# Designing a minibinder against TonB

The target is protein TonB from Betaproteobacteria: MRFIEKYPSRRAWLGAAMLAVLAACSSPPPAPAPAPAPAPSSRPAPAPAPAAAAPAPSAGGFVKLTAPGPVRNWNEVRLQAARRMVASNPNGTYMSRPPDILLAIPVLEVELNSDGSVRRIDVLRYPGQAPETTQIAIDAIKRAAPFGDVSRLPKPWKFVETFLFDDDKRFKPRTLDP

The starting minibinder is: MREFTEKDYEEMMERMKNNPELMKKLREYEEDAFEIFAEAQDEFAKKKTGGKVSDSQIYRNYLRFKKKYLR

Predicted starting complex, target first:
């Protein structure tokens, strides 16, 4: 039952996409052009105090990313999104082989605006434990956006990612785990 | 409420192999395939054992299933 509800027919999608496309054409909102490489600001501790990174640097170890590169197909979108989630969050992610015992495996669906910014995030699967990992994954997606201009890619403009959380609540995107 | 066993996995596999629409979706929607597999396993496990399968076991079973049937 839930399987069918989670994946509505493509006809319903086509109808909704037609309306959304018209609205999207009129949305010139300030898509925040990401600042250039954070290299100049990654070291600008204007307070050269030993606690320049604040007492909780492990909680704040995020990295601002530059604009995403071009994408030509949905595989490139998924790869760029996964790589940006790791690059923006080195302290909350891992790239080694996932452990045999995983804490949680939320699955999220990311719907994009034509410019690759996040329009909506839906939870396709809640984990069996550690429910806070779902929000961690949501925040990681938002932090890593945008994911590249998808205006020329086939609709619907969305992709799915599976988050392989370890016991330290760090994740590896399944896209990066062949 | 009993443990999900290798025999349960094999029985689930036989049922999934007999559902060509499900198998087609698993092959065509690779990015959704884990979620589709996990939902099917959770429903099967609930009926067969009365319980839930851990996230770790679901993922390991998915990897075995993917290697054997989705390539």
């Amino acid at each position: 039952m839930r399987f069918i509800e989670k994946y509505p027919s493509r006809r319903a999608w086509l109808g909704a996409a037609m309306l959304a496309v018209l609205a999207a054409c009129s949305s010139p909102p300030p898509a925040p052009a990401p600042a250039p490489a954070p290299a100049p600001s990654s070291r600008p501790a204007p307070a050269p105090a030993p606690a320049a990174a604040a007492p909780a640097p492990s909680a704040g170890g995020f990295v601002k990313l530059t604009a995403p590169g071009p994408v030509r197909n949905w595989n490139e979108v998924r790869l760029q999104a996964a790589r940006r989630m790791v690059a923006s969050n080195p302290n909350g992610t891992y790239m080694s082989r996932p452990p045999d015992i995983l804490l949680a495996i939320p699955v999220l669906e990311v719907e994009l605006n034509s410019d690759g910014s996040v329009r909506r995030i839906d939870v396709l699967r809640y984990p069996g434990q550690a429910p806070e990992t779902t929000q961690i994954a949501i925040d990681a997606i938002k932090r890593a956006a945008p994911f590249g201009d998808v205006s020329r890619l086939p609709k619907p403009w969305k992709f799915v990612e599976t988050f392989l959380f370890d016991d330290d609540k760090r994740f590896k995107p399944r896209t990066l785990d062949p | 409420m009993r443990e999900f066993t290798e025999k349960d996995y094999e029985e689930m596999m036989e049922r999934m192999k007999n559902n060509p629409e499900l198998m087609k979706k698993l092959r065509e929607y690779e990015e959704d395939a884990f979620e589709i597999f996990a939902e099917a396993q959770d429903e099967f496990a609930k009926k067969k054992t009365g319980g839930k399968v851990s996230d770790s076991q679901i993922y390991r079973n998915y990897l075995r299933f993917k290697k054997k049937y989705l390539r």

All structures here are computed, and each change in binding reflects how a structure prediction model rates the variant's interface, with nothing measured.

## Helices 3 and 4 around target I105

Round 1 makes the substitution I58Y in binder helix 4, where the isoleucine only grazes target R125. Predicted binding is unchanged, so the starting design remains the parent, the best design so far. The tyrosine rests against target I105 and R125, but the binder shifts, and its F34 trades target I105 and V107 for R174. Gains and losses across the interface may cancel.

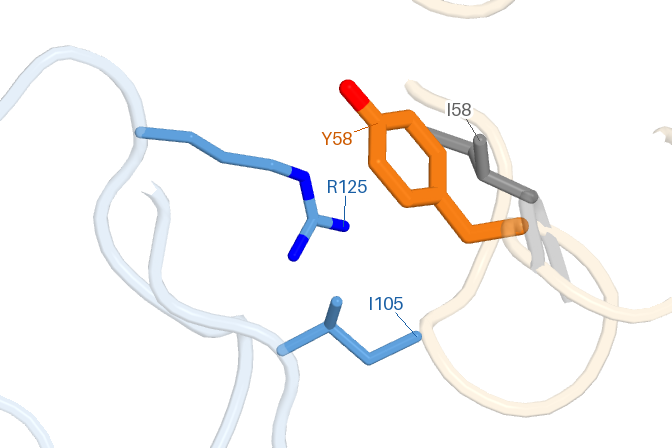
I58Y beside target I105 and R125, with the old side chain in gray, the new one in orange and target residues in blue. Here and below, any dashes link polar atoms that lie close in one sampled model; a bond that most other predictions lack is treated as absent in the text.

Round 2 tests F34T in binder helix 3, replacing a ring that lies against target I105, V107 and T162. The variant ranks worse and is dropped. The model cannot place it reliably, so its contacts are unknown. Small, polar threonine probably cannot cover this largely hydrophobic patch.

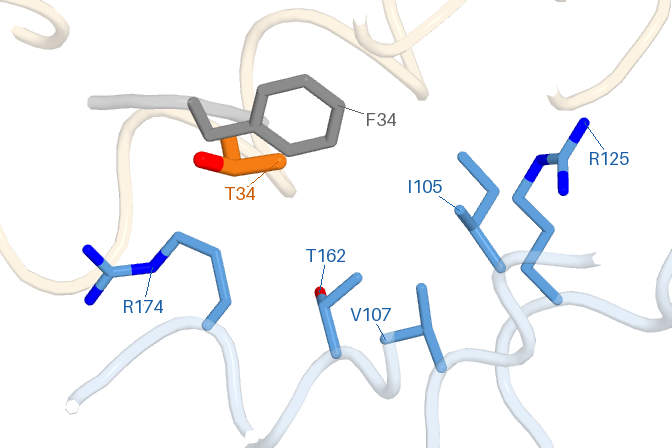
F34T with target I105, V107, R125, T162 and R174.

## Helix 2 and the following loop

Round 3 pairs Y29W with E30Y in the binder loop. Y29 has no consistent partner, and E30 just brushes target R174. Predicted affinity is about the same, and the parent stays. In a shifted pose, the tryptophan meets target R10, W13 and L14, while the new tyrosine finds no lasting contact. Extra contact with the target's N-terminal region seems to add little.

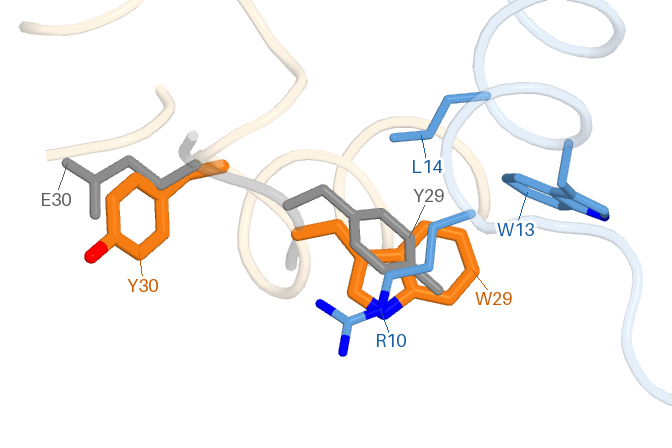
Y29W and E30Y with target R10, W13 and L14.

Round 4 introduces K25S in binder helix 2, where the lysine leans on target F3. The variant ranks level with the parent and is set aside. The pose moves and serine has no regular partner, suggesting that the F3 contact is dispensable.

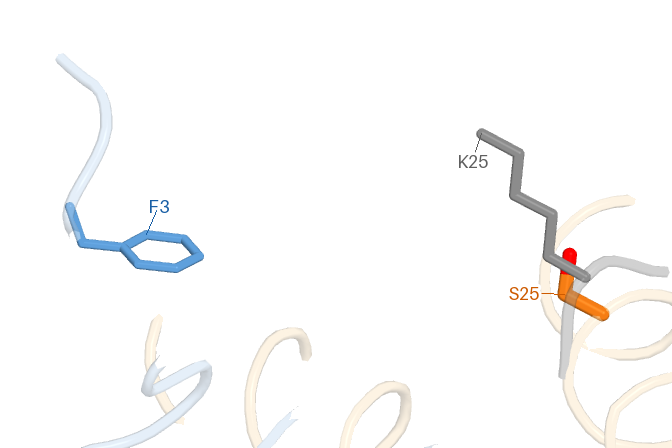
K25S with target F3.

Round 5 replaces the same lysine, next to target F3, through K25M. Again predicted binding is unchanged, and lysine stays. The binder repositions, with methionine against target W13 and A17. Charged, small polar and hydrophobic side chains all fare alike, so this position probably contributes little.

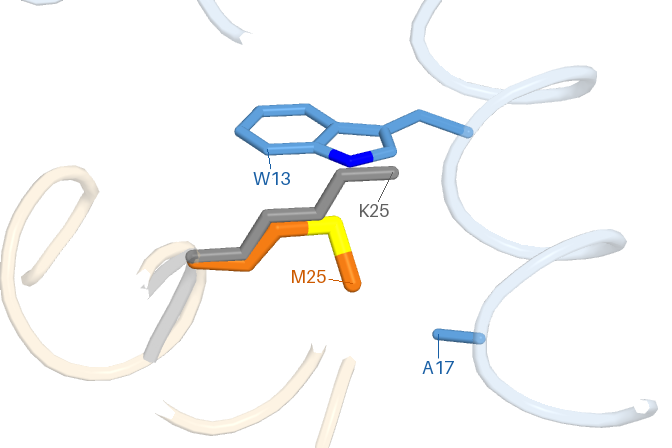
K25M with target W13 and A17.

## The face formed by helices 3 and 4

Round 6 makes E35A in binder helix 3. The glutamate hydrogen-bonds to target Y7 and lies against target V107 and L124. Predicted binding is improved, and this variant becomes the parent. The pose adjusts, and alanine keeps only the V107 contact. A likely explanation is that a carboxylate is costly to strip of water beside hydrophobic residues, whereas a methyl group suits them. Fewer contacts can make a better modelled interface.

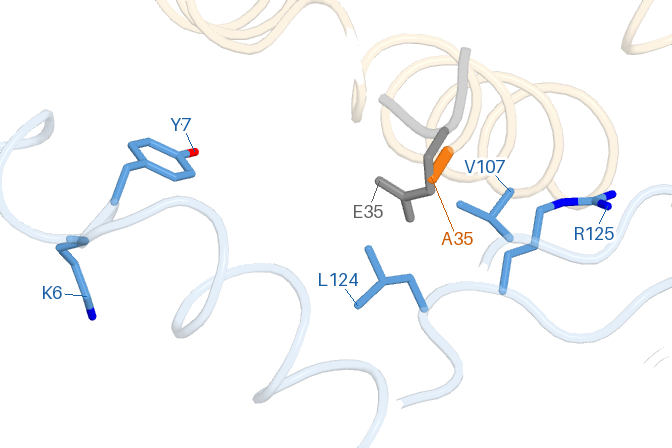
E35A with target K6, Y7, V107, L124 and R125.

Round 7 tries R60H in binder helix 4, where the arginine donates a hydrogen bond to the backbone of target D100. Predicted affinity holds steady, and the substitution is not kept. Histidine makes no persistent contact in the altered pose, so that bond to a target loop appears to be worth little.

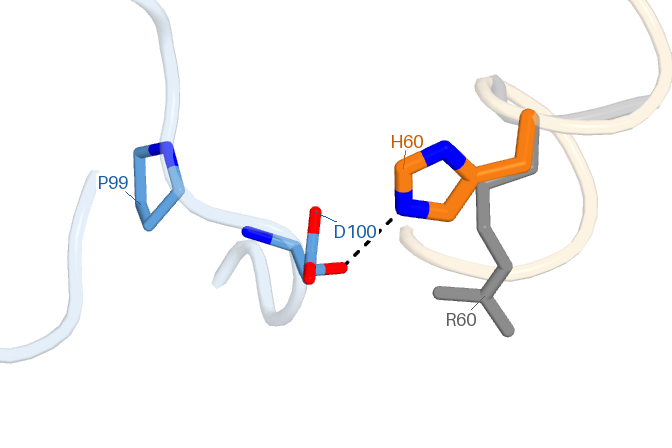
R60H with target P99 and D100.

Round 8 tests F34R. In the current parent, this binder ring touches target I105, V107, R125 and T162. The variant ranks far worse and is discarded. No dependable pose emerges. Arginine would presumably bring positive charge onto a hydrophobic patch beside target R125. Together with the threonine result, this suggests a need for a large nonpolar side chain.

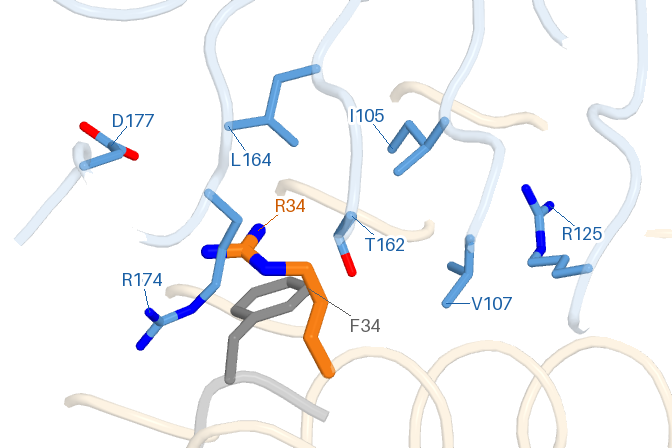
F34R among target residues including I105, V107, R125 and T162.

Round 9 makes I36M at a binder helix 3 position that has no regular target partner in this parent. Predicted binding is unchanged, so isoleucine stays. With the pose shifted, methionine reaches target W13 and L14. As in rounds 3 and 5, touching this region brings no evident benefit.

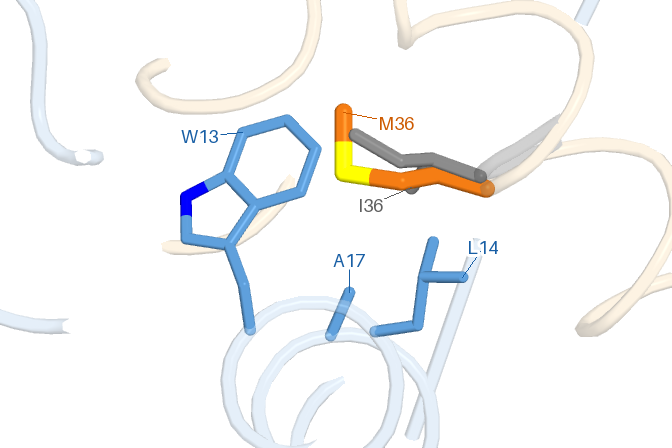
I36M with target W13, L14 and A17.

## Charged side chains around the interface

Round 10 combines L22E in binder helix 2 with E31G in the loop. Binder L22 has no settled contact, while E31 lies against target R78 and V160 and forms a salt bridge with R78. The pair ranks about the same and is not carried forward. The new glutamate only skims target F3, and glycine hardly reaches R78 or V160. The salt bridge may be expendable, or the accompanying shift, which brings binder Y59 against target R174, may compensate.

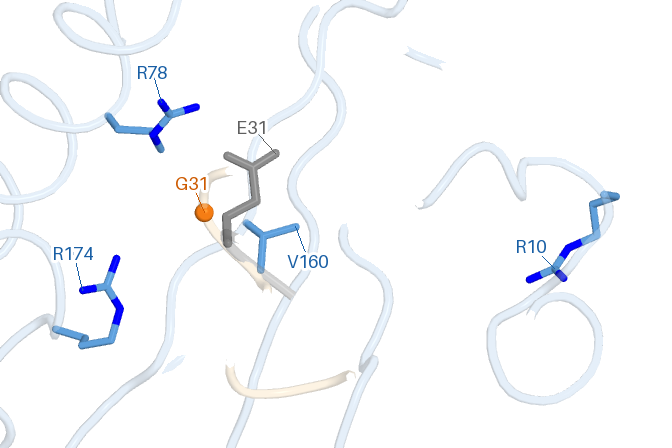
E31G with target R10, R78, V160 and R174.

Round 11 introduces D55M in binder helix 4. The aspartate sits against target I105, hydrogen-bonds to the backbone of I105 and G128, and forms a salt bridge with target R125. Predicted affinity is far lower, and the parent stands. The model finds no trustworthy placement for the variant. Methionine lacks both the charge and the oxygen acceptors of aspartate, so it probably removes a polar anchor.

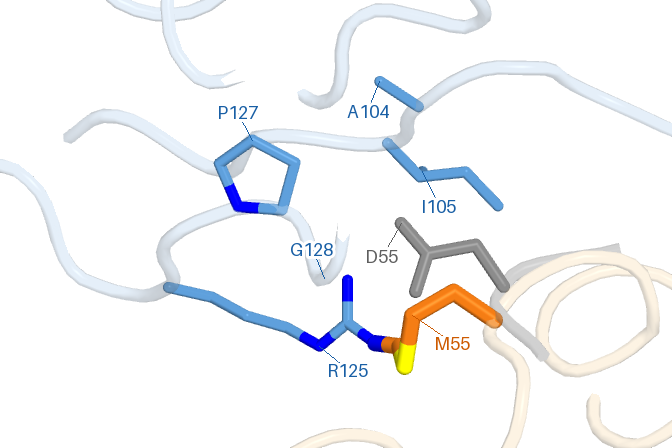
D55M with target A104, I105, R125, P127 and G128.

Round 12 joins E21Y in binder helix 2 with E39R in helix 3. Neither glutamate consistently touches the target. Predicted binding is reduced, and both are retained. The pose changes, with the tyrosine still unengaged and the arginine just grazing target W13. These contacts do not explain the decline, and neither substitution can be blamed alone.

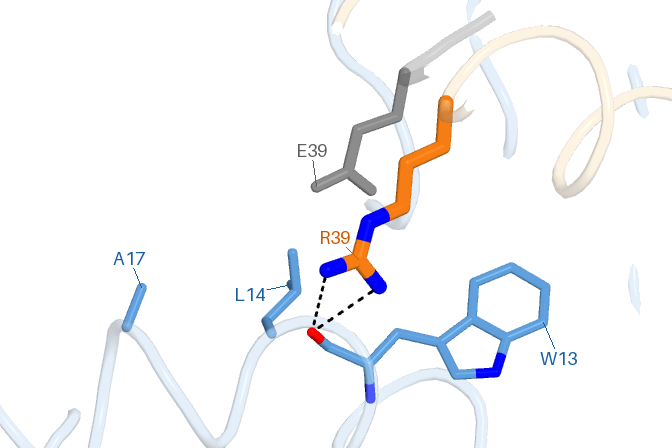
E39R with target W13, L14 and A17.

Round 13 makes D42E in binder helix 3, where the aspartate has no stable target contact. The substitution is predicted to strengthen binding greatly, giving a new parent. In the shifted pose, glutamate forms a salt bridge with target R125. The charge is the same as before, so the extra methylene group probably supplies the reach that aspartate lacks.

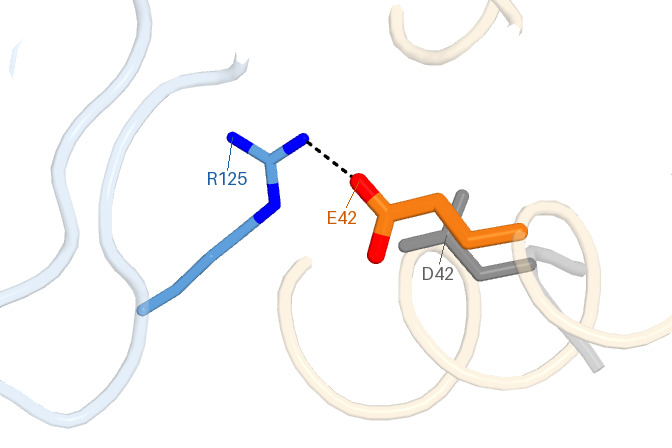
D42E with target R125.

## The binder loops and their neighbouring helices

Round 14 couples D32Q in the binder loop with E43D in helix 3. D32 rests on target Y7, while E43 has no regular partner. The variant ranks better, and both substitutions enter the parent. The binder moves, its glutamine settles against target L124 and V160, and its E31 loses a salt bridge with target R10. Binder D43 remains unengaged. A neutral amide plausibly suits those hydrophobic strand residues better than a carboxylate, but neither substitution is tested alone, so the gain belongs to the pair.

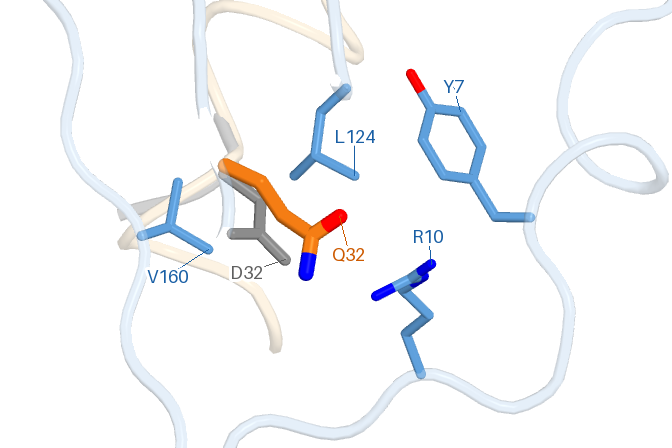
D32Q with target Y7, R10, L124 and V160.

Round 15 combines K52Y with D55M. Binder K52, in a loop, has no lasting contact. Binder D55 nestles against target A104, I105 and P127, with its hydrogen bonds to the target backbone and its salt bridge to R125. Predicted binding is greatly reduced, and the parent is kept. The variant's pose is too uncertain to interpret. Since D55M alone causes a large drop in round 11, losing the aspartate probably suffices to explain this one, and K52Y offers no rescue.

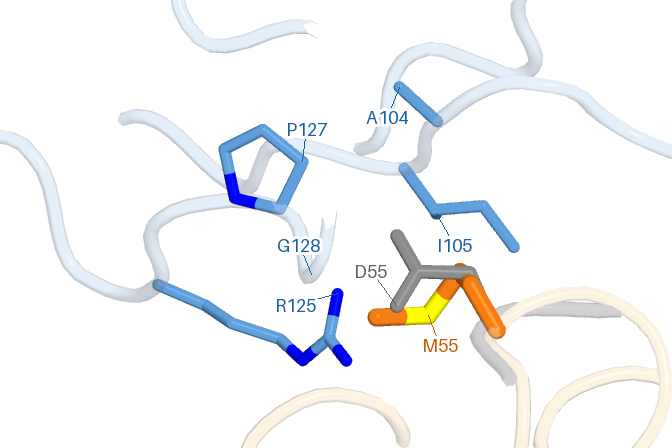
D55M laid onto the parent's pose, with target A104, I105, R125, P127 and G128.

## The whole interface

The best design carries D32Q, E35A, D42E and E43D. It ranks far better than the start, and its interface is predicted with confidence.

Its sequence is: MREFTEKDYEEMMERMKNNPELMKKLREYEEQAFAIFAEAQEDFAKKKTGGKVSDSQIYRNYLRFKKKYLR

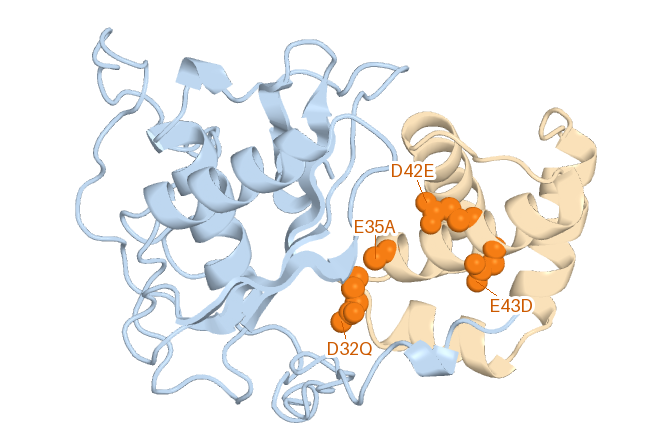
The final complex, with TonB in pale blue, the binder in pale orange and the side chains changed by D32Q, E35A, D42E and E43D as orange spheres.

The predictions favor a binder that covers the hydrophobic patch at target I105 and V107 while offering carboxylates to target R125. On the binder, that means a large nonpolar ring at 34, a small nonpolar residue at 35, a glutamate long enough to reach from 42, and an aspartate at 55 that also engages the target backbone. Neutral glutamine at 32, beside target L124 and V160, is favored in combination with E43D. Binder A38, S56 and Y59 also line the modelled interface, though their preferences are untested.

The predictions disfavor a small polar or positively charged residue at binder position 34, a hydrophobic replacement for D55, a glutamate at 35, and the E21Y and E39R pair. They give little reward for added contact with the target's N-terminal region, and favor matching side-chain length and polarity to the surface around target I105, V107 and R125.